Target, a polysaccharide deacetylase family protein from Bacteroidota (possibly a single domain): MWYWVKTSRFVRWLFPHFVWKMPAGERLVYLTFDDGPIPGVTDWVLEQLEQFQAKATFFCIGENVNRHRTVYDKIRAQGHSIGNHTQTHANGWKTDSSEYIQEFEDCQAQLDTKTTLFRPPYGKIRRSQRKQLEKLGTRIIMWDVLSADFDTQISPENCLENVLNNIEDGSIVIFHDSLKAEKNLRYALPRTLEFLQQKGFKAVALTQTCS

Starting design, a 94-residue minibinder: MSSEERLQRRKAELLDLMFEVFFQEGGFSPDMQSFVRILERATDDDDDDDDEEIVDEMLEEVEDEPEIFEEFSEEELREIFKAMIRELKAARRR

The two are predicted to dock like this:
């Protein structure tokens, strides 16, 4: 499987319409979680974040919000940011643009809020889809550091190393609060939070912005 | 539209298309990874390569993609890639 753990500054230069990394200068790290809410998994993530006085951003699948409303409400009640991850985890390359925008809007309805934060499932989005989302005031959030927690063929230790070796001031880090990622996530997240604390980084949520 | 404005518009259109063609979960295809490495070498302080040779290498990484050549001629791609190299070299700050 060909993926990279760290997003090159040249990729950020090439594709400036996406948000890959936040500005440096304040020693802030932006932990993000895709594919939730999932009972047990997301609940546990929330416990870890609270233990370390950390905030994060959750890119939620609309169907999961509908099925697991109580867990979703906990995310919001604990002061984390919410992002849109489509209604059914739609692949933008396999979905025509009108259907993709409907996926986005159905998810917005489930979230009970009009978030400006969106992450395309699989990172896959077409140009026409991107332009339509931008017209709706949506920022498309990619990542600086990929944990690869979804990859069941890497060890939990390798998942952790993907994160710890690459985190920088301003990094957006992607994890998944999903059943598939749970084994690696349960090992990597607490150790990442501990590392951030020891190194003087603060884990914060992405903010909603108009622009 | 000035020729510089046209060039910047076509560059943005090319980059949007390249993202669509090459990006997938976890990053870019090997062809795009090679393309990024070519750009890295072009901006390296030790890079002695001729810009024309760099452009040839960049073209090789996209040459098998019909979606790109449906929208862009080889001549236009060379123009855009040369502009990208100049912009990167100007941005490296010394």
């Amino acid at each position: 499987m060909w993926y990279w753990v760290k997003t090159s500054r040249f990729v950020r230069w090439l594709f400036p319409h996406f948000v890959w990394k936040m500005p440096a200068g304040e020693r802030l790290v932006y932990l993000t979680f895709d594919d939730g809410p999932i009972p047990g998994v997301t609940d546990w993530v929330l416990e870890q974040l609270e233990q370390f006085q950390a905030k994060a951003t959750f890119f939620c699948i609309g169907e999961n919000v509908n099925r697991h409303r109580t867990v979703y409400d906990k995310i919001r009640a604990q002061g984390h940011s919410i992002g849109n991850h489509t209604q059914t985890h739609a692949n933008g390359w396999k979905t025509d643009s009108s259907e993709y925008i409907q996926e986005f809007e159905d998810c917005q309805a489930q979230l009970d809020t009009k978030t400006t934060l969106f992450r395309p499932p699989y990172g896959k989005i077409r140009r026409s889809q991107r332009k339509q989302l931008e017209k709706l005031g949506t920022r498309i959030i990619m990542w600086d550091v990929l944990s690869a927690d979804f990859d069941t063929q890497i060890s939990p230790e390798n998942c952790l190393e993907n994160v710890l070796n690459n985190i920088e001031d301003g990094s957006i880090v992607i994890f998944h609060d999903s059943l598939k990622a749970e084994k690696n996530l349960r090992y990597a997240l607490p150790r990442t939070l501990e590392f951030l604390q020891q190194k003087g980084f603060k884990a914060v949520a992405l903010t909603q912005t108009c622009s | 539209m000035s020729s510089e404005e046209r060039l910047q518009r076509r560059k943005a259109e090319l980059l949007d298309l390249m993202f669509e063609v090459f990006f997938q979960e976890g990053g870019f295809s090997p062809d795009m990874q090679s393309f990024v490495r070519i750009l890295e070498r072009a901006t390296d302080d030790d890079d002695d390569d001729d810009d024309e040779e760099i452009v040839d290498e960049m073209l090789e990484e996209v040459e098998d993609e019909p979606e790109i050549f449906e929208e862009f001629s080889e001549e236009e791609l060379r123009e855009i890639f040369k502009a990208m190299i100049r912009e990167l070299k100007a941005a490296r700050r010394r």

The target's site combines a nonpolar N-terminal stretch, including Trp4, Phe10, Trp13, Leu14 and Phe15, with loops bearing Tyr122, Met142 and Trp143. Basic residues, including Arg126, Arg127 and Arg130, lie alongside. The binder meets this surface through helices 1, 2 and 5 and the loop after helix 1. Every structure and binding outcome here is computed, not measured.

## Design 1: positions 16, 39 and 88

The binder receives serine in place of Asp16, glycine in place of Leu39 and alanine in place of Leu88. Asp16 forms a salt bridge with target Arg130, Leu39 touches target Leu14, and Leu88 rests against target Phe10 and Trp13. With these mutations, predicted binding falls sharply, and no reliable pose emerges. Removing a charge and shrinking both leucines probably weakens several anchors together.

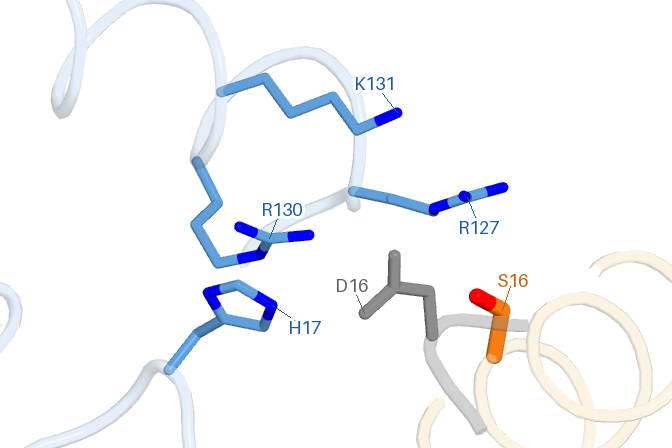
Serine in place of binder Asp16 near target Arg127 and Arg130, with the old side chain gray, the new one orange and target residues blue. In every panel, a dashed line is a polar contact in that particular model; the text goes by what most predictions agree on, which may be fewer bonds.

## Design 2: positions 13, 15 and 25

This design has arginine in place of Glu13, phenylalanine in place of Leu15 and alanine in place of Glu25. The original residues respectively graze target Arg127, contact target Leu14 and lie against target Tyr122. The variant is predicted to be looser than the baseline, still the starting design. Its placement is uncertain, though losing acidic groups may be unfavorable at this basic site.

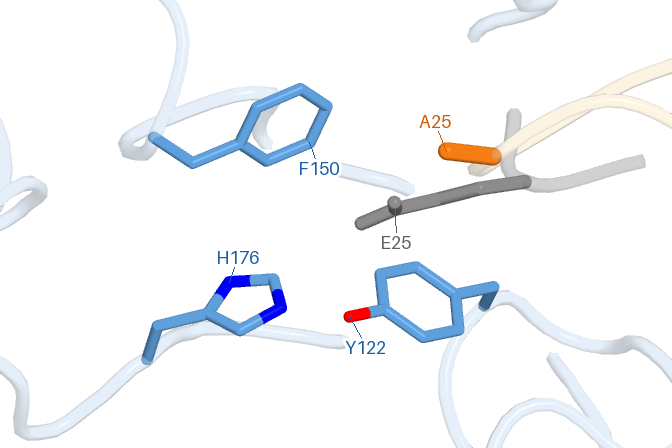
Alanine in place of binder Glu25, with target Tyr122, Phe150 and His176.

## Design 3: positions 23 and 88

The mutations are methionine in place of Phe23, a loop residue touching target Gly123, Met142 and Trp143, and alanine in place of Leu88, beside target Phe10 and Trp13. So edited, the binder is expected to bind less strongly. Met23 touches only target Trp93 and Gly123, and Ala88 loses target Trp13. Binder Glu25 also leaves target Tyr122, and Gly26 loses its backbone hydrogen bond to target Trp4. Either mutation could be responsible.

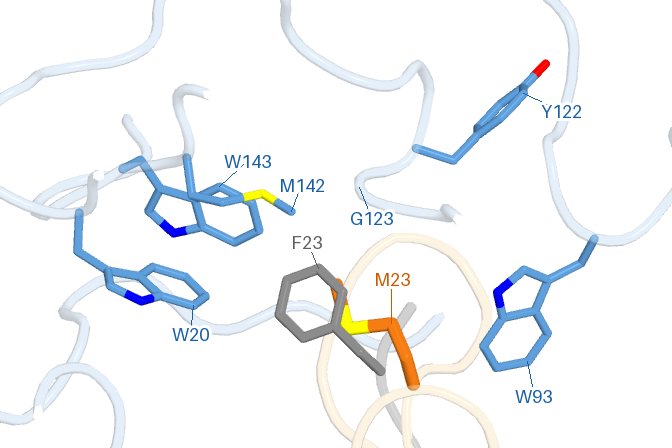
Methionine in place of binder Phe23, with target Trp93, Gly123, Met142 and Trp143.

## Design 4: positions 24, 25 and 87

Here the binder has glutamate in place of Gln24, aspartate in place of Glu25 and serine in place of Glu87. The original residues respectively contact target Trp2, contact target Tyr122 and skim target Trp13. Computed against the baseline, the effect on binding is negative. Positions 24 and 87 keep their partners, while Asp25 trades target Tyr122 for a salt bridge with target Lys124, perhaps a poor exchange.

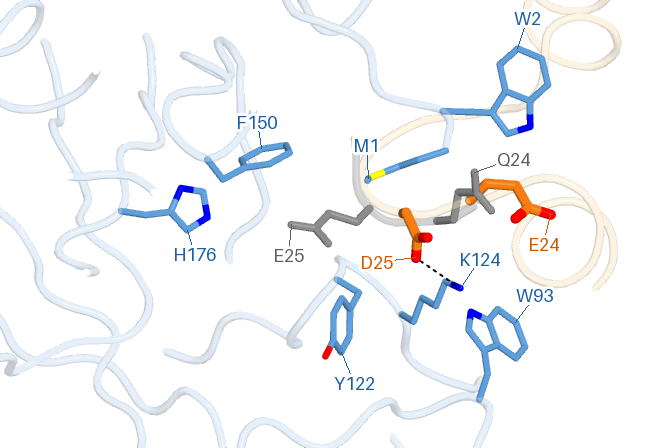
Aspartate in place of binder Glu25 and glutamate in place of Gln24, with target Trp2, Tyr122 and Lys124.

## Design 5: positions 19, 20 and 25

This design carries tyrosine in place of Phe19, valine in place of Glu20 and arginine in place of Glu25. Phe19 sits among target Phe15, Phe18, Trp20 and Met142, while the glutamates touch target Arg126 and Tyr122, respectively. With these changes, modelled binding drops steeply, leaving no dependable pose. A hydroxyl may fit the nonpolar cluster poorly, and the added positive charge may oppose the target's own.

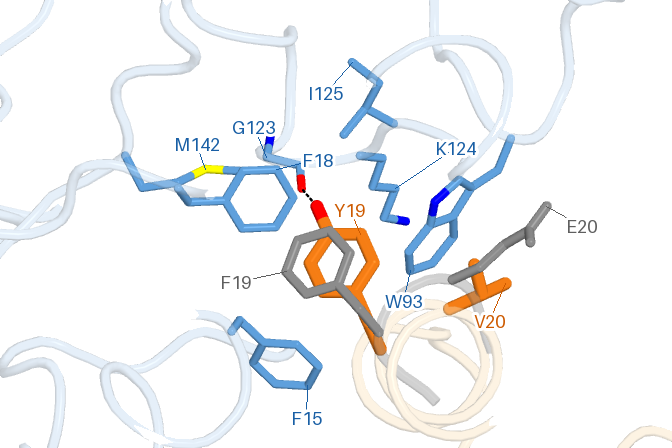
Tyrosine in place of binder Phe19 and valine in place of Glu20, with target Phe15, Phe18, Lys124 and Met142.

## Design 6: positions 16 and 25

The binder takes tyrosine in place of both Asp16, which meets target Arg127 and Arg130, and Glu25, which meets target Tyr122. The prediction is a far looser binder than the baseline, with no settled position. Aromatic rings can stack against arginines, but here they may not make up for the lost carboxylates.

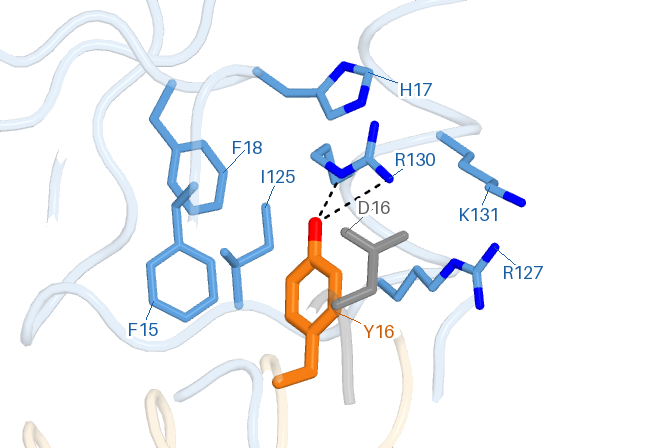
Tyrosine in place of binder Asp16, with target His17, Arg127 and Arg130.

## Design 7: positions 20, 25 and 88

The mutations are tryptophan in place of Glu20, methionine in place of Glu25 and isoleucine in place of Leu88. The original residues touch target Arg126, Tyr122 and the Phe10/Trp13 pair, respectively. This binder is expected to bind much less strongly and cannot be placed reliably. Loss of negative charge is again a plausible cause.

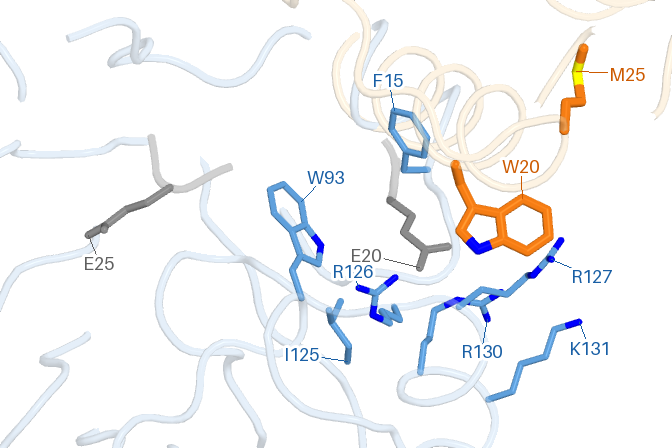
Tryptophan in place of binder Glu20 and methionine in place of Glu25, overlaid on the baseline pose with target Trp93, Arg126 and Arg127.

## Design 8: positions 19, 20 and 28

This design has leucine in place of Phe19, lysine in place of Glu20 and tryptophan in place of Phe28. Phe19 occupies the cluster around target Phe18, Glu20 adjoins target Arg126, and Phe28 contacts target Trp4, Val11 and Phe15. The computed effect on binding is strongly negative, and the pose is unresolved. Lysine may repel the target's arginines, and resizing the nonpolar anchors may spoil their fit.

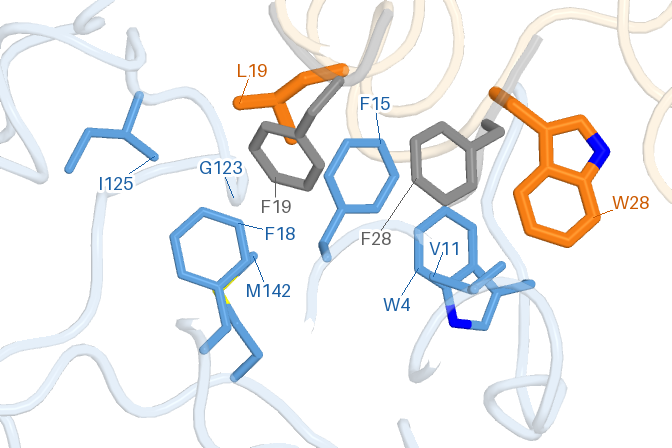
Leucine in place of binder Phe19 and tryptophan in place of Phe28, with target Trp4, Val11, Phe15 and Phe18.

## Design 9: positions 84 and 91

Helix 5 receives isoleucine in place of Met84, which touches target Trp13, and glutamate in place of Ala91, which has no consistent partner. With this pair, predicted binding rises, and the design becomes the baseline. Ile84 reaches target Leu14 as well as Trp13, and Glu91 also lies against Trp13. Fuller coverage of this nonpolar helix may explain the gain, though neither mutation is tested alone.

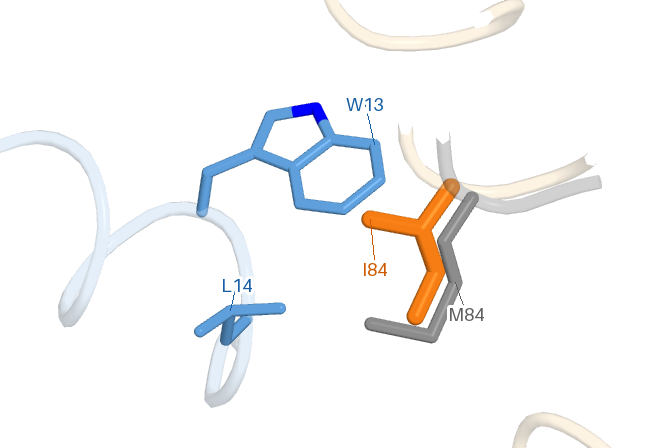
Isoleucine in place of binder Met84, with target Trp13 and Leu14.

## Design 10: positions 16 and 19

The mutations are alanine in place of Asp16, now salt-bridged to target Arg127 and Arg130, and methionine in place of Phe19, which contacts target Phe15, Phe18 and Trp20. The variant is modelled as looser than the baseline. Ala16 has no stable contact, and Met19 moves to target Leu14 and Phe15. The pose shifts, bringing binder Leu15 and Met18 onto target Phe10, which suggests that the original pair helps position helix 1.

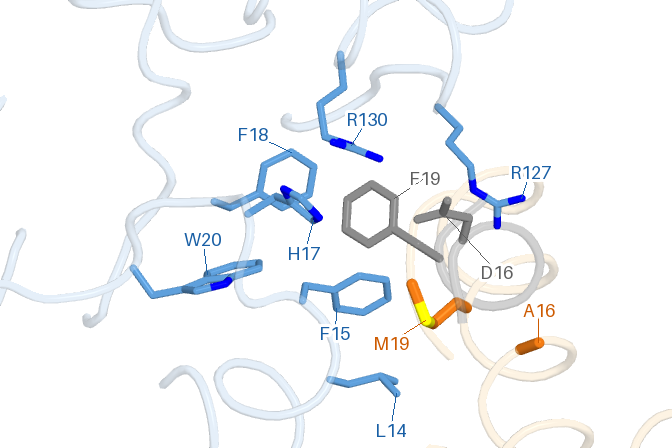
Methionine in place of binder Phe19 and alanine in place of Asp16, with target Phe15, Phe18, Arg127 and Arg130.

## Design 11: positions 20, 39 and 88

This design has aspartate in place of Glu20, lysine in place of Leu39 and isoleucine in place of Leu88. Glu20 touches target Trp93 and hydrogen-bonds to the backbone of target Arg127, while the leucines cover target Phe10, Trp13 and Leu14. Thus altered, the binder is expected to bind far less strongly, and it finds no credible pose. Aspartate may be too short, and lysine puts a charge against a nonpolar surface.

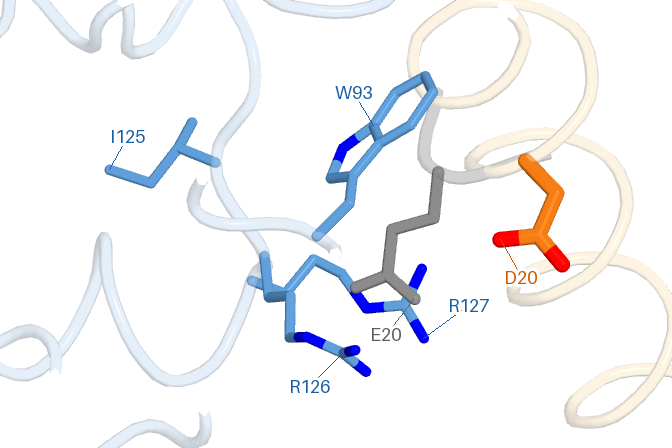
Aspartate in place of binder Glu20, with target Trp93, Arg126 and Arg127.

## Design 12: positions 23 and 44

The binder takes isoleucine in place of Phe23, which contacts target Gly123, Met142 and Trp143, and methionine in place of Asp44, which brushes target Arg9. Relative to the baseline, the computed effect on binding is negative. Ile23 touches only target Trp4, and Met44 finds no lasting partner. Binder Glu25 and Phe28 lose target Tyr122 and Phe15, respectively, suggesting that the branched side chain unsettles the loop.

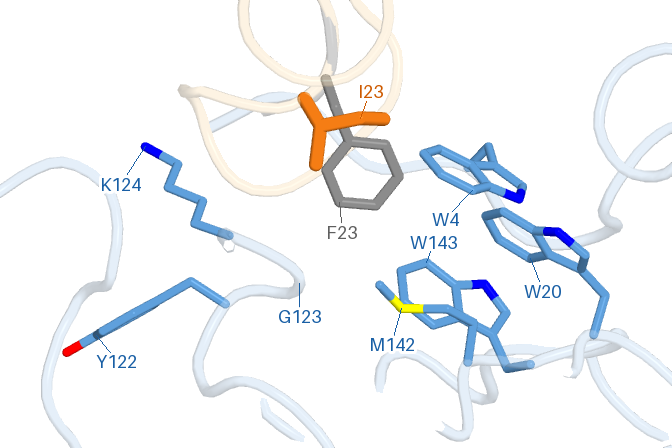
Isoleucine in place of binder Phe23, with target Trp4, Gly123, Met142 and Trp143.

## Design 13: position 26

The sole mutation is tyrosine in place of Gly26, a loop residue whose backbone hydrogen-bonds to that of target Trp4. With tyrosine present, predicted binding rises, and this design becomes the baseline. The ring settles among target Tyr122, Trp143, Leu146, Phe150 and His176. Tyr26 also hydrogen-bonds to His176 and to the Tyr122 backbone. Filling this largely aromatic pocket apparently outweighs the loss of binder Asp16's salt bridge to target Arg127.

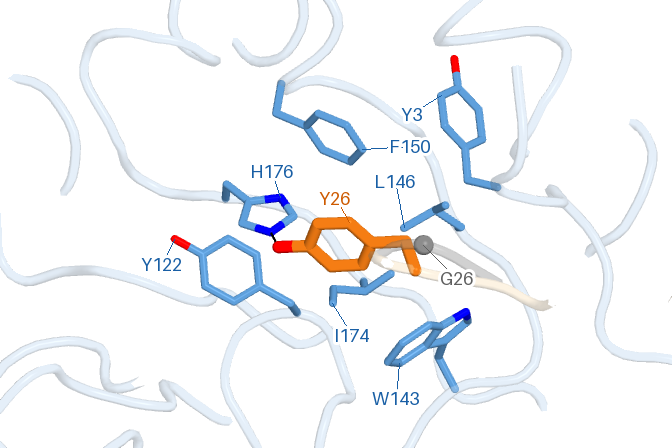
Tyrosine in place of binder Gly26, with target Tyr122, Trp143, Leu146, Phe150 and His176.

## Design 14: positions 23, 39 and 92

This design carries methionine in place of Phe23, isoleucine in place of Leu39 and alanine in place of Arg92. Phe23 touches target Gly123, Met142 and Trp143, Leu39 touches target Leu14, and Arg92 has no regular partner. The variant is predicted to be tighter and becomes the baseline. Met23 contacts target Trp4, Gly123 and Trp143, Ile39 adds target Phe10, and Ala92 makes no steady contact. Binder Phe19 regains target Trp20 and Met142. Methionine also appears in the weaker design 3, so its value may depend on context, or the gain may come from the other mutations.

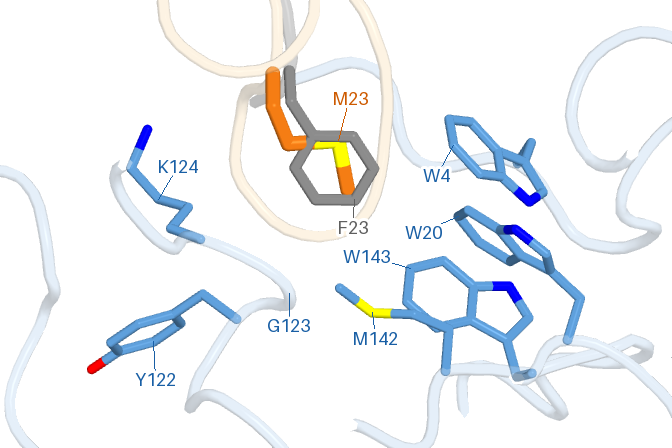
Methionine in place of binder Phe23, with target Trp4, Gly123, Met142 and Trp143.

## Design 15: positions 16, 24 and 25

The mutations are asparagine in place of Asp16, glutamate in place of Gln24 and aspartate in place of Glu25. Asp16 pairs with target Arg130, Gln24 grazes target Tyr122 and Lys124, and Glu25 rests on Tyr122. With these edits, the binder is expected to bind much less strongly. Glu24 reaches target Trp2, and Asp25 keeps Tyr122 while pairing with Lys124. However, Asn16 loses the salt bridge, and binder Phe19 slips off target Trp20 and Met142, which together may explain the decline.

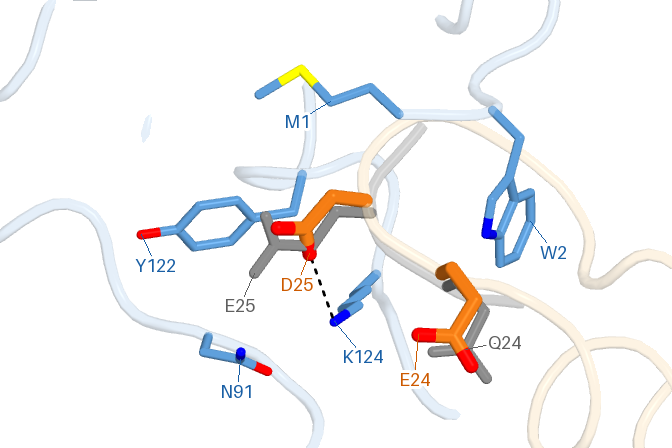
Aspartate in place of binder Glu25 and glutamate in place of Gln24, with target Trp2, Tyr122 and Lys124.

## What the target favors

Design 14 is the best overall, with a confidently modelled interface and far better predicted binding than the start. It carries Met23, Tyr26, Ile39, Ile84, Glu91 and Ala92.

Final sequence: MSSEERLQRRKAELLDLMFEVFMQEYGFSPDMQSFVRIIERATDDDDDDDDEEIVDEMLEEVEDEPEIFEEFSEEELREIFKAIIRELKAEARR

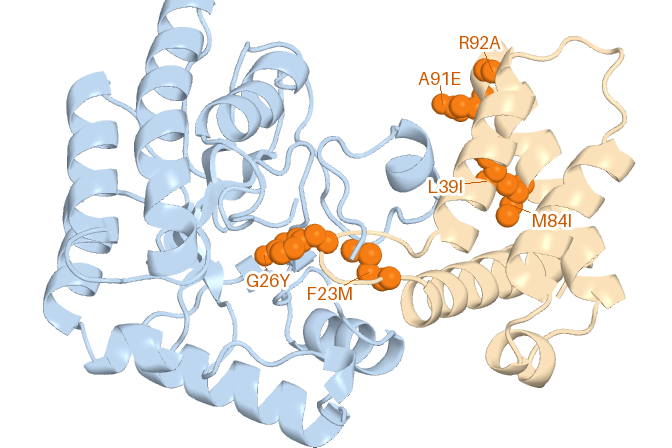
The final complex, with the target pale blue, the binder pale orange and side chains that differ from the start as orange spheres.

The predictions favor tyrosine at binder position 26, filling the pocket beside target His176; this is the only gain traced to one mutation. They also favor binder Phe19 and Phe28 around target Phe15, and phenylalanine or, in context, methionine at position 23 against target Trp143. Sizeable nonpolar side chains at binder positions 39, 84 and 88 suit the target helix bearing Phe10, Trp13 and Leu14, although Ile84 and Glu91 keep no clear contact in the final model.

The target's arginines appear to need acidic partners: in the final model, binder Asp16 pairs with Arg130, Glu20 with Arg126 and Arg127, and Glu71 with Arg127. Every design that replaces binder Asp16, Phe19, Glu20, Glu25 or Leu88 has weaker predicted binding, though always alongside other mutations. The predictions therefore favor retaining these residues and avoiding neutralized or shortened acids, positive charge near the arginines, and glycine or lysine at position 39.